# Designing a minibinder for the Doc toxin

The target is the Death on curing protein (Doc toxin) from Rhodopirellula.

Target sequence: MKIQLSKAAANDIHEIETYTLSNFGTSQTLDFLGKLEDALTLISTQSAMGTLRPEFDPPNHQFRYQAILRSFIVVYEEHEESLLVAQIIHGSRNLLSELLRESGDETE

Starting binder: SEEQKKLLDLLKGGFAERFDFGGNKDKFIKSIRKELPSFSEEDAKRVFRALELQGYIEVDDKDENKFKILPNQ

Folding the sequences together gives this model.
């Protein structure tokens, strides 16, 4: 199954790379990239492993949510011959914030 | 560190102006290791795959040693 990243997901990876490189250095960043690739490959071979969470889905989408690397959630959906990675977010807190913003019910 | 700055630049797609290899992966890997001498061949391959995953490069369907650089993100 082919892995495709949305523009948002690619941006998420870049932000994590920048953070990891700044705070933990080169070796940790390379390790993250390798583990991320392995995790996405596993999901692409077992696309049903992620959890359905309809309460988090935007209209007309049915995403699956899979925790990886202890701190990240891969948000994805399966298409006929491809796995579309929609987002890679840090922890459940970020996921809830993104979903609440789409509903327009956000108070700072 | 200078090493951290070079890696960050590569991961942001900064290689396109300095590492035009005619789409040859082996030359790309050699150039990464030349700029970052502490990197193993495996480290350099990991950087290449990260660029592919993030959409900066596209590997040829028929020859995995051939790639093209995609437009800026």
């Amino acid at each position: 199954m082919k892995i495709q990243l949305s523009k948002a997901a690619a941006n998420d990876i870049h932000e994590i790379e920048t953070y990891t490189l700044s705070n933990f250095g080169t070796s940790q960043t390379l390790d993250f990239l390798g583990k991320l690739e392995d995790a996405l490959t596993l999901i692409s071979t077992q696309s049903a492993m992620g959890t359905l969470r309809p309460e988090f889905d935007p209209p007309n989408h049915q995403f699956r949510y899979q925790a990886i690397l202890r701190s990240f959630i891969v948000v994805y959906e399966e298409h006929e011959e491809s796995l579309l990675v929609a987002q890679i977010i840090h922890g459940s807190r970020n996921l809830l914030s993104e979903l609440l913003r789409e509903s327009g019910d956000e108070t700072e | 560190s200078e090493e951290q700055k070079k890696l960050l630049d590569l991961l942001k797609g900064g290689f396109a102006e300095r590492f035009d290899f005619g789409g040859n992966k082996d030359k790309f890997i050699k150039s990464i290791r030349k700029e970052l001498p502490s990197f193993s061949e495996e480290d350099a391959k990991r950087v290449f795959r990260a660029l592919e995953l993030q959409g900066y490069i596209e590997v040829d369907d028929k020859d995995e040693n051939k790639f093209k650089i995609l437009p800026n993100q």

The structures and outcomes here all come from computation rather than from measurement.

## The helical contact surface

Trial 1 applies L11Y/Q54H to the starting binder, the first incumbent, and predicted binding is greatly reduced. L11 in helix 1 lies against target E17 and L33, while Q54 in helix 4 touches target I13 and hydrogen-bonds to E17. With rings at both positions, the binder cannot be placed reliably, and neither edit can be singled out.

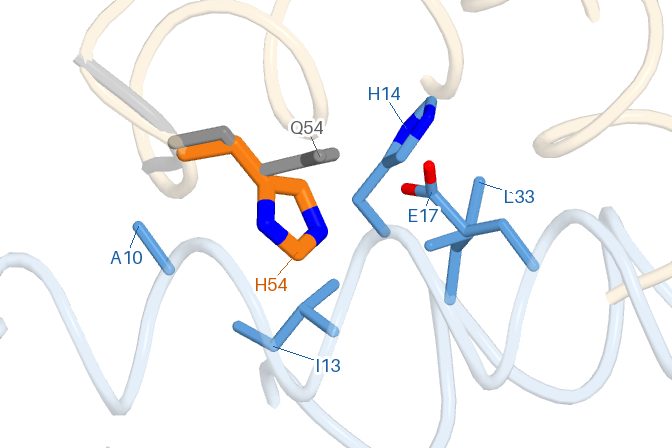
Q54H overlaid on the earlier pose, with the old side chain gray, the new one orange, and target residues including I13 and E17 blue. Each close-up shows one of several predicted models, with close polar atoms joined by dashes; only those that persist from model to model count as bonds in the text.

Trial 2, E3W/A50S, brings a large predicted loss and an uncertain pose. Tryptophan removes the helix 1 carboxylate that hydrogen-bonds to target T26, and serine puts a hydroxyl where helix 4 meets the nonpolar target L33. Either could be costly.

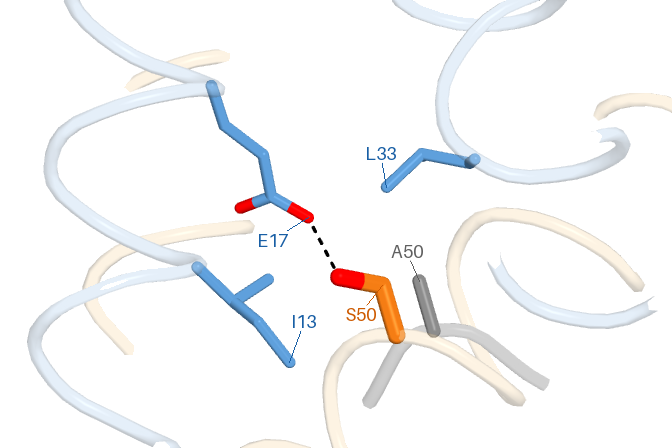
A50S beside target I13, E17 and L33.

In trial 3, L7T/L8Y leaves predicted binding essentially unchanged and is not kept. On helix 1, T7 still reaches target L21 but loses T26, and Y8 takes over the leucine's contacts with target T18 and L21. Binder E3 also loses its hydrogen bond to T26, so that bond appears dispensable here.

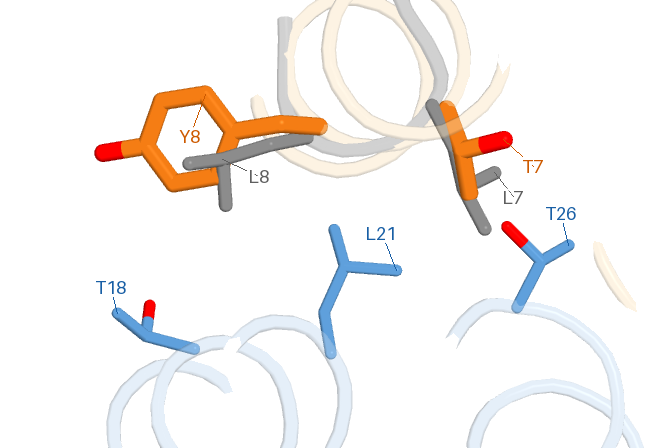
L7T/L8Y with target T18, L21 and T26.

Trial 4, R46N/A50Y, is predicted to be very harmful. The original helix 4 residues rest on target L30 and L33, respectively. Asparagine has less reach than arginine, and tyrosine may not fit where alanine does, but no dependable pose is available to check either idea.

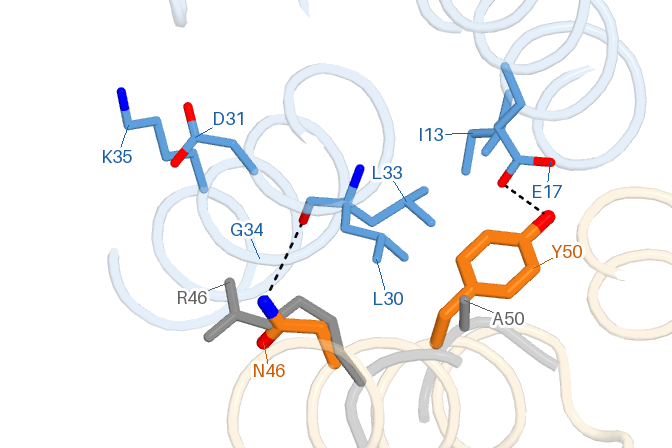
R46N/A50Y near target L30, L33 and G34.

E3Y/L7D, in trial 5, is expected to reduce affinity sharply. Both original residues touch target T26, and L7 also covers target L21. The variant's placement is uncertain, though a carboxylate is plausibly a poor partner for that leucine.

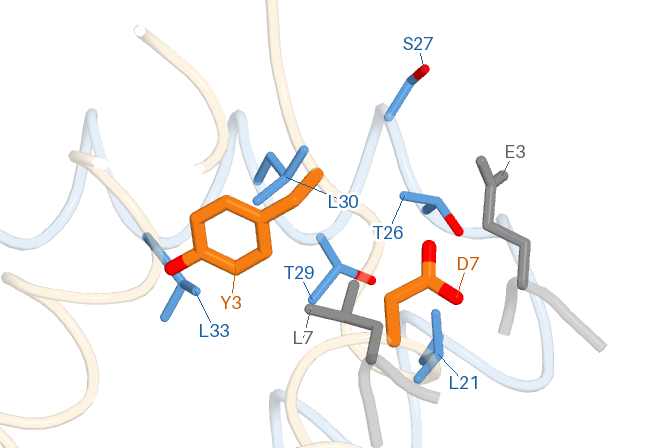
E3Y/L7D overlaid on the earlier pose, near target L21 and T26.

Trial 6 introduces R49P/L53F, with a large predicted loss and no trustworthy pose. In the incumbent, R49 forms a salt bridge with target E37, and L53 nestles among target L5, L36 and L40. Proline removes the charge and may distort helix 4, while phenylalanine may crowd the leucine cluster.

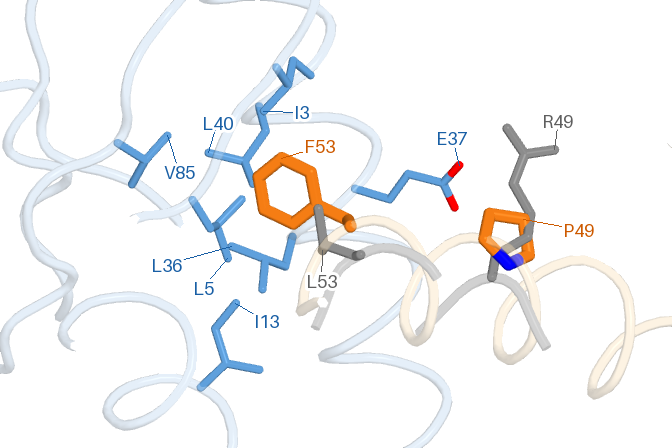
R49P/L53F overlaid on the earlier pose, near target L5, L36, E37 and L40.

## The loop and the flanking helices

With L8V/F39Y in trial 7, predicted binding falls steeply and the pose becomes uncertain. Binder L8 normally meets target T18 and L21, and the loop residue F39 lies against target T26 and L30. Valine is less suited to a helix, and the tyrosine hydroxyl may be awkward to bury.

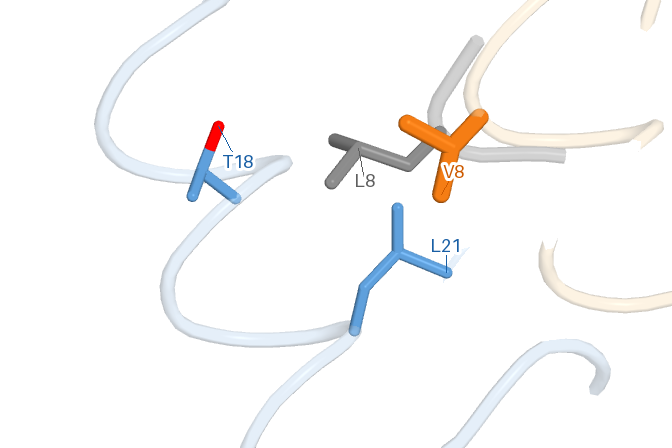
L8V beside target T18 and L21.

Trial 8, R49H/Q54S, is predicted to be harmless, and the incumbent stays. H49 touches target E37 without the salt bridge. S54 gives up target I13 and the hydrogen bond to E17, and only grazes L5 and H14. The original polar interactions therefore seem to add little in this setting.

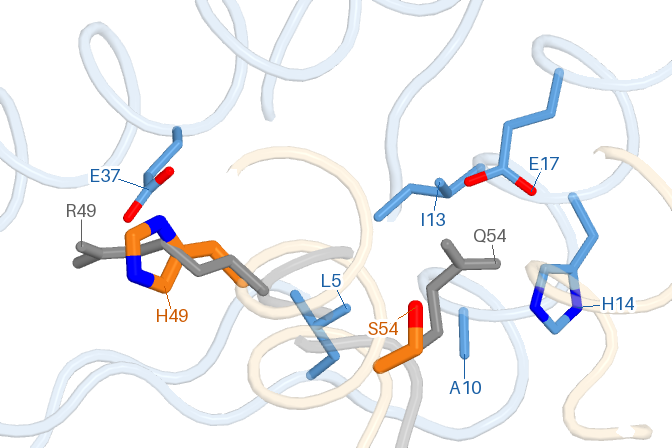
R49H/Q54S with target L5, I13, H14, E17 and E37.

Q4L/L8A makes no appreciable difference to predicted binding in trial 9 and is set aside. On helix 1, L4 meets target L21 as glutamine does, while A8 loses target T18 and scarcely reaches L21. Binder L11 and R46 also lose target L33 and L30, respectively. Bulk at position 8 seems optional, at least alongside L4.

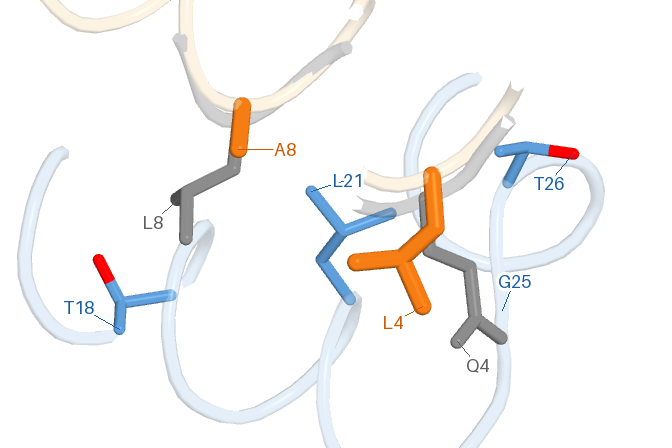
Q4L/L8A near target T18, L21 and T26.

Trial 10, F39W/R46M, is expected to weaken binding greatly. Both edits alter residues that cover target L30, and the variant has no reliable placement. Together with trial 7, this suggests that position 39 resists enlargement, although each trial includes a second edit.

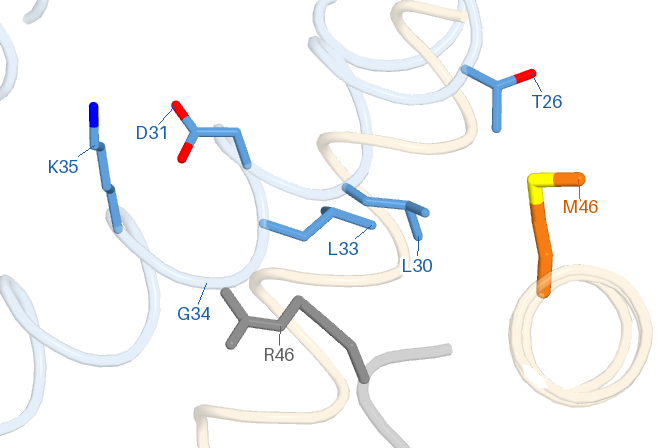
R46M overlaid on the earlier pose, near target L30, L33 and G34.

## Around target H14, E17 and G34

In trial 11, K12M/R49Q reduces predicted binding. K12, on helix 1, only brushes target H14, whereas R49 pairs with target E37. Removing positive charges near an acidic surface may be unfavorable, but the pose is uncertain, and trial 8 shows that the salt bridge can be spared.

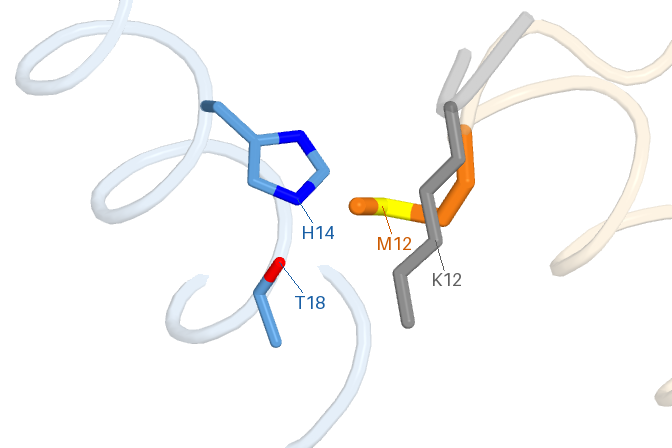
K12M overlaid on the earlier pose, beside target H14 and T18.

Trial 12, R46I/Q54Y, gives a large predicted gain and becomes the incumbent. I46 lies against target L33 and G34 instead of L30. Y54 preserves the contact with target I13 and the hydrogen bond to E17, and now also rests on L5, H14 and E17. The backbone of binder A50 gains a hydrogen bond to target E37, while A50 loses target L33 and L7 loses target L21.

Tyrosine probably suits this mixed patch because its ring covers nonpolar surface while its hydroxyl can satisfy a carboxylate. Isoleucine may fit the shallow surface left by glycine. The two edits share the credit.

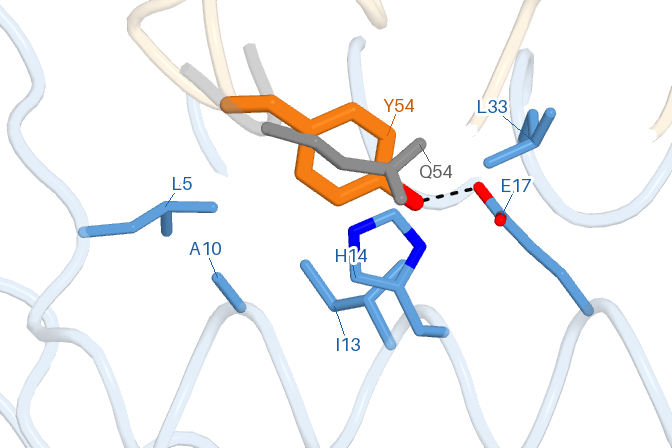
Q54Y among target L5, I13, H14 and E17.

Trial 13 adds Q4N/K12R, which improves predicted binding, and both edits are carried forward. N4 maintains the contact with target L21. Where K12 has no steady partner, R12 lies along target H14, hydrogen-bonds to its backbone and side chain and to T18, and forms a salt bridge with E17. Arginine's broad guanidinium group is the likelier source of the gain, though it is not tested alone.

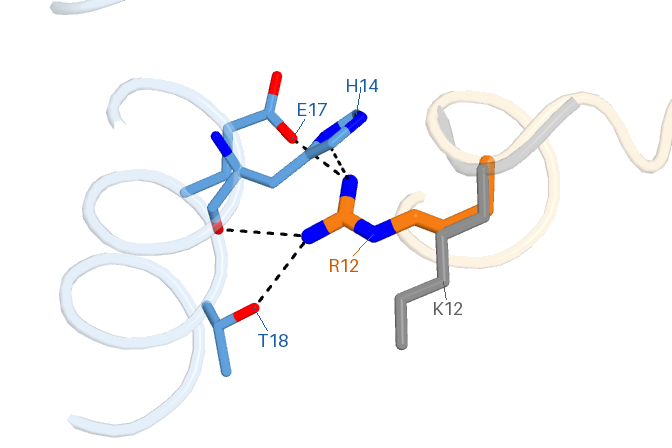
K12R with target H14, E17 and T18.

## The scaffold and the contact helices

A16K/I69V, in trial 14, leaves predicted binding about where it was and is not adopted. Position 16 in helix 2 and position 69 in strand 2 make no steady contact with the target before or after.

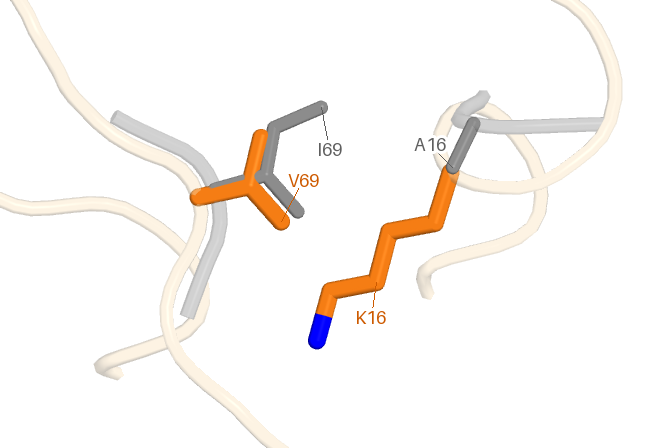
A16K/I69V, with no target residue close enough to draw.

Trial 15, L7S/L11H, is predicted to be strongly harmful. In the incumbent, L7 touches target T26, and L11 spans target E17 and L33. Polar replacements probably weaken the hydrophobic face of helix 1, although the variant cannot be placed with confidence.

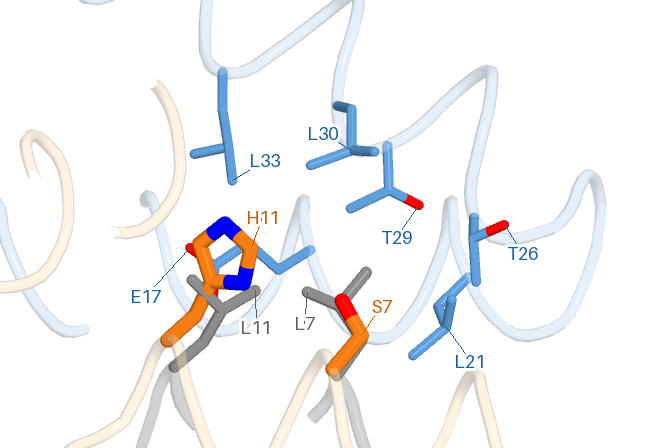
L7S/L11H overlaid on the earlier pose, near target E17, T26 and L33.

Trial 16 restores two starting residues through N4Q/I46R, at a large predicted loss. Q4 keeps target L21 and adds a hydrogen bond to its backbone, while R46 touches target G34 but not L33. Binder A50 regains L33, yet E3 and L7 no longer rest on target T26, and L8 loses L21. Since Q4 is compatible with the gain in trial 12, the result points toward I46 being important, without isolating it.

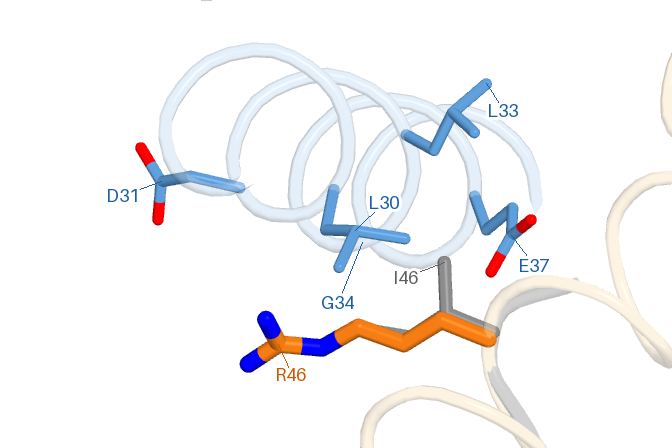
I46R near target L30, L33, G34 and E37.

In trial 17, R18V/D20E is predicted to be neutral, so the incumbent stands. These binder positions, in helix 2 and a loop, have no steady target partner in either form.

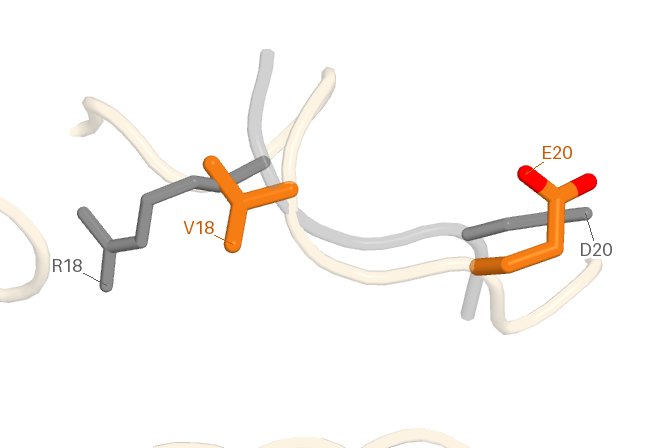
R18V/D20E, with no target residue near enough to show.

Trial 18, L7T/R12Y, is expected to reduce affinity greatly. Y12 still touches target H14 but lacks arginine's hydrogen bonds and salt bridge. The pose shifts, position 7 trades target T26 for L21, and binder E3 loses its hold on T26. Because L7T is tolerated in trial 3, albeit in another background, losing R12 is the more likely cause.

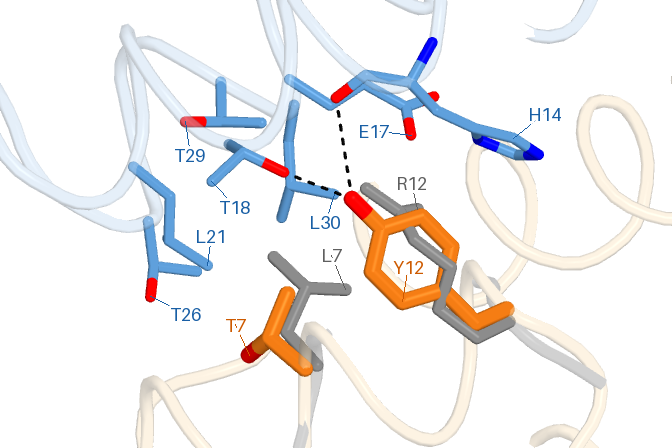
L7T/R12Y with target H14, E17, T18, L21 and T26.

## The whole interface

The best design is that of trial 13, which carries Q4N/K12R/R46I/Q54Y. Its interface is confidently modelled, and its predicted binding is greatly improved over the start.

Final binder: SEENKKLLDLLRGGFAERFDFGGNKDKFIKSIRKELPSFSEEDAKIVFRALELYGYIEVDDKDENKFKILPNQ

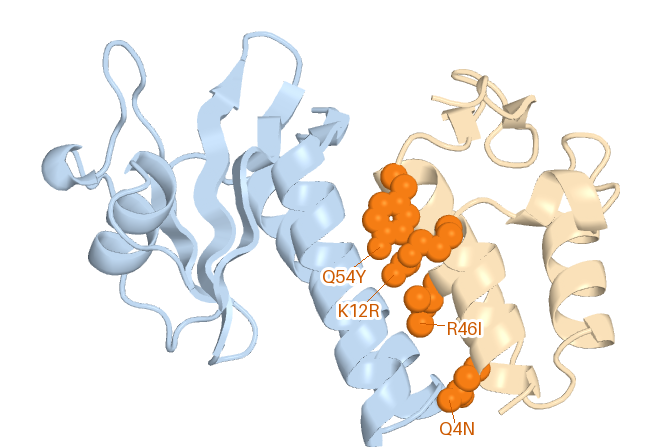
The final complex, with the target pale blue, the binder pale orange, and side chains that differ from the start as orange spheres.

The predictions favor a binder that combines nonpolar cover with well-placed polar groups. They favor tyrosine at 54 across target L5, I13, H14 and E17, isoleucine at 46 against target L33 and G34, and arginine at 12 to bond with target H14, E17 and T18. Each preference is inferred from paired edits.

Around these, they favor keeping the hydrophobic L11, F39 and L53 and the small A50. R49 pairs with target E37 and D38 in the final model, although histidine is tolerated in the starting background. Positions 4 and 8, facing target L21, allow some variety, and the edits away from the interface change little.

The changes to avoid are those that accompany predicted losses: aspartate or serine at 7, polar rings at 11, tyrosine at 12, larger rings at 39, a return to arginine at 46, serine or tyrosine at 50, and proline at 49 combined with phenylalanine at 53.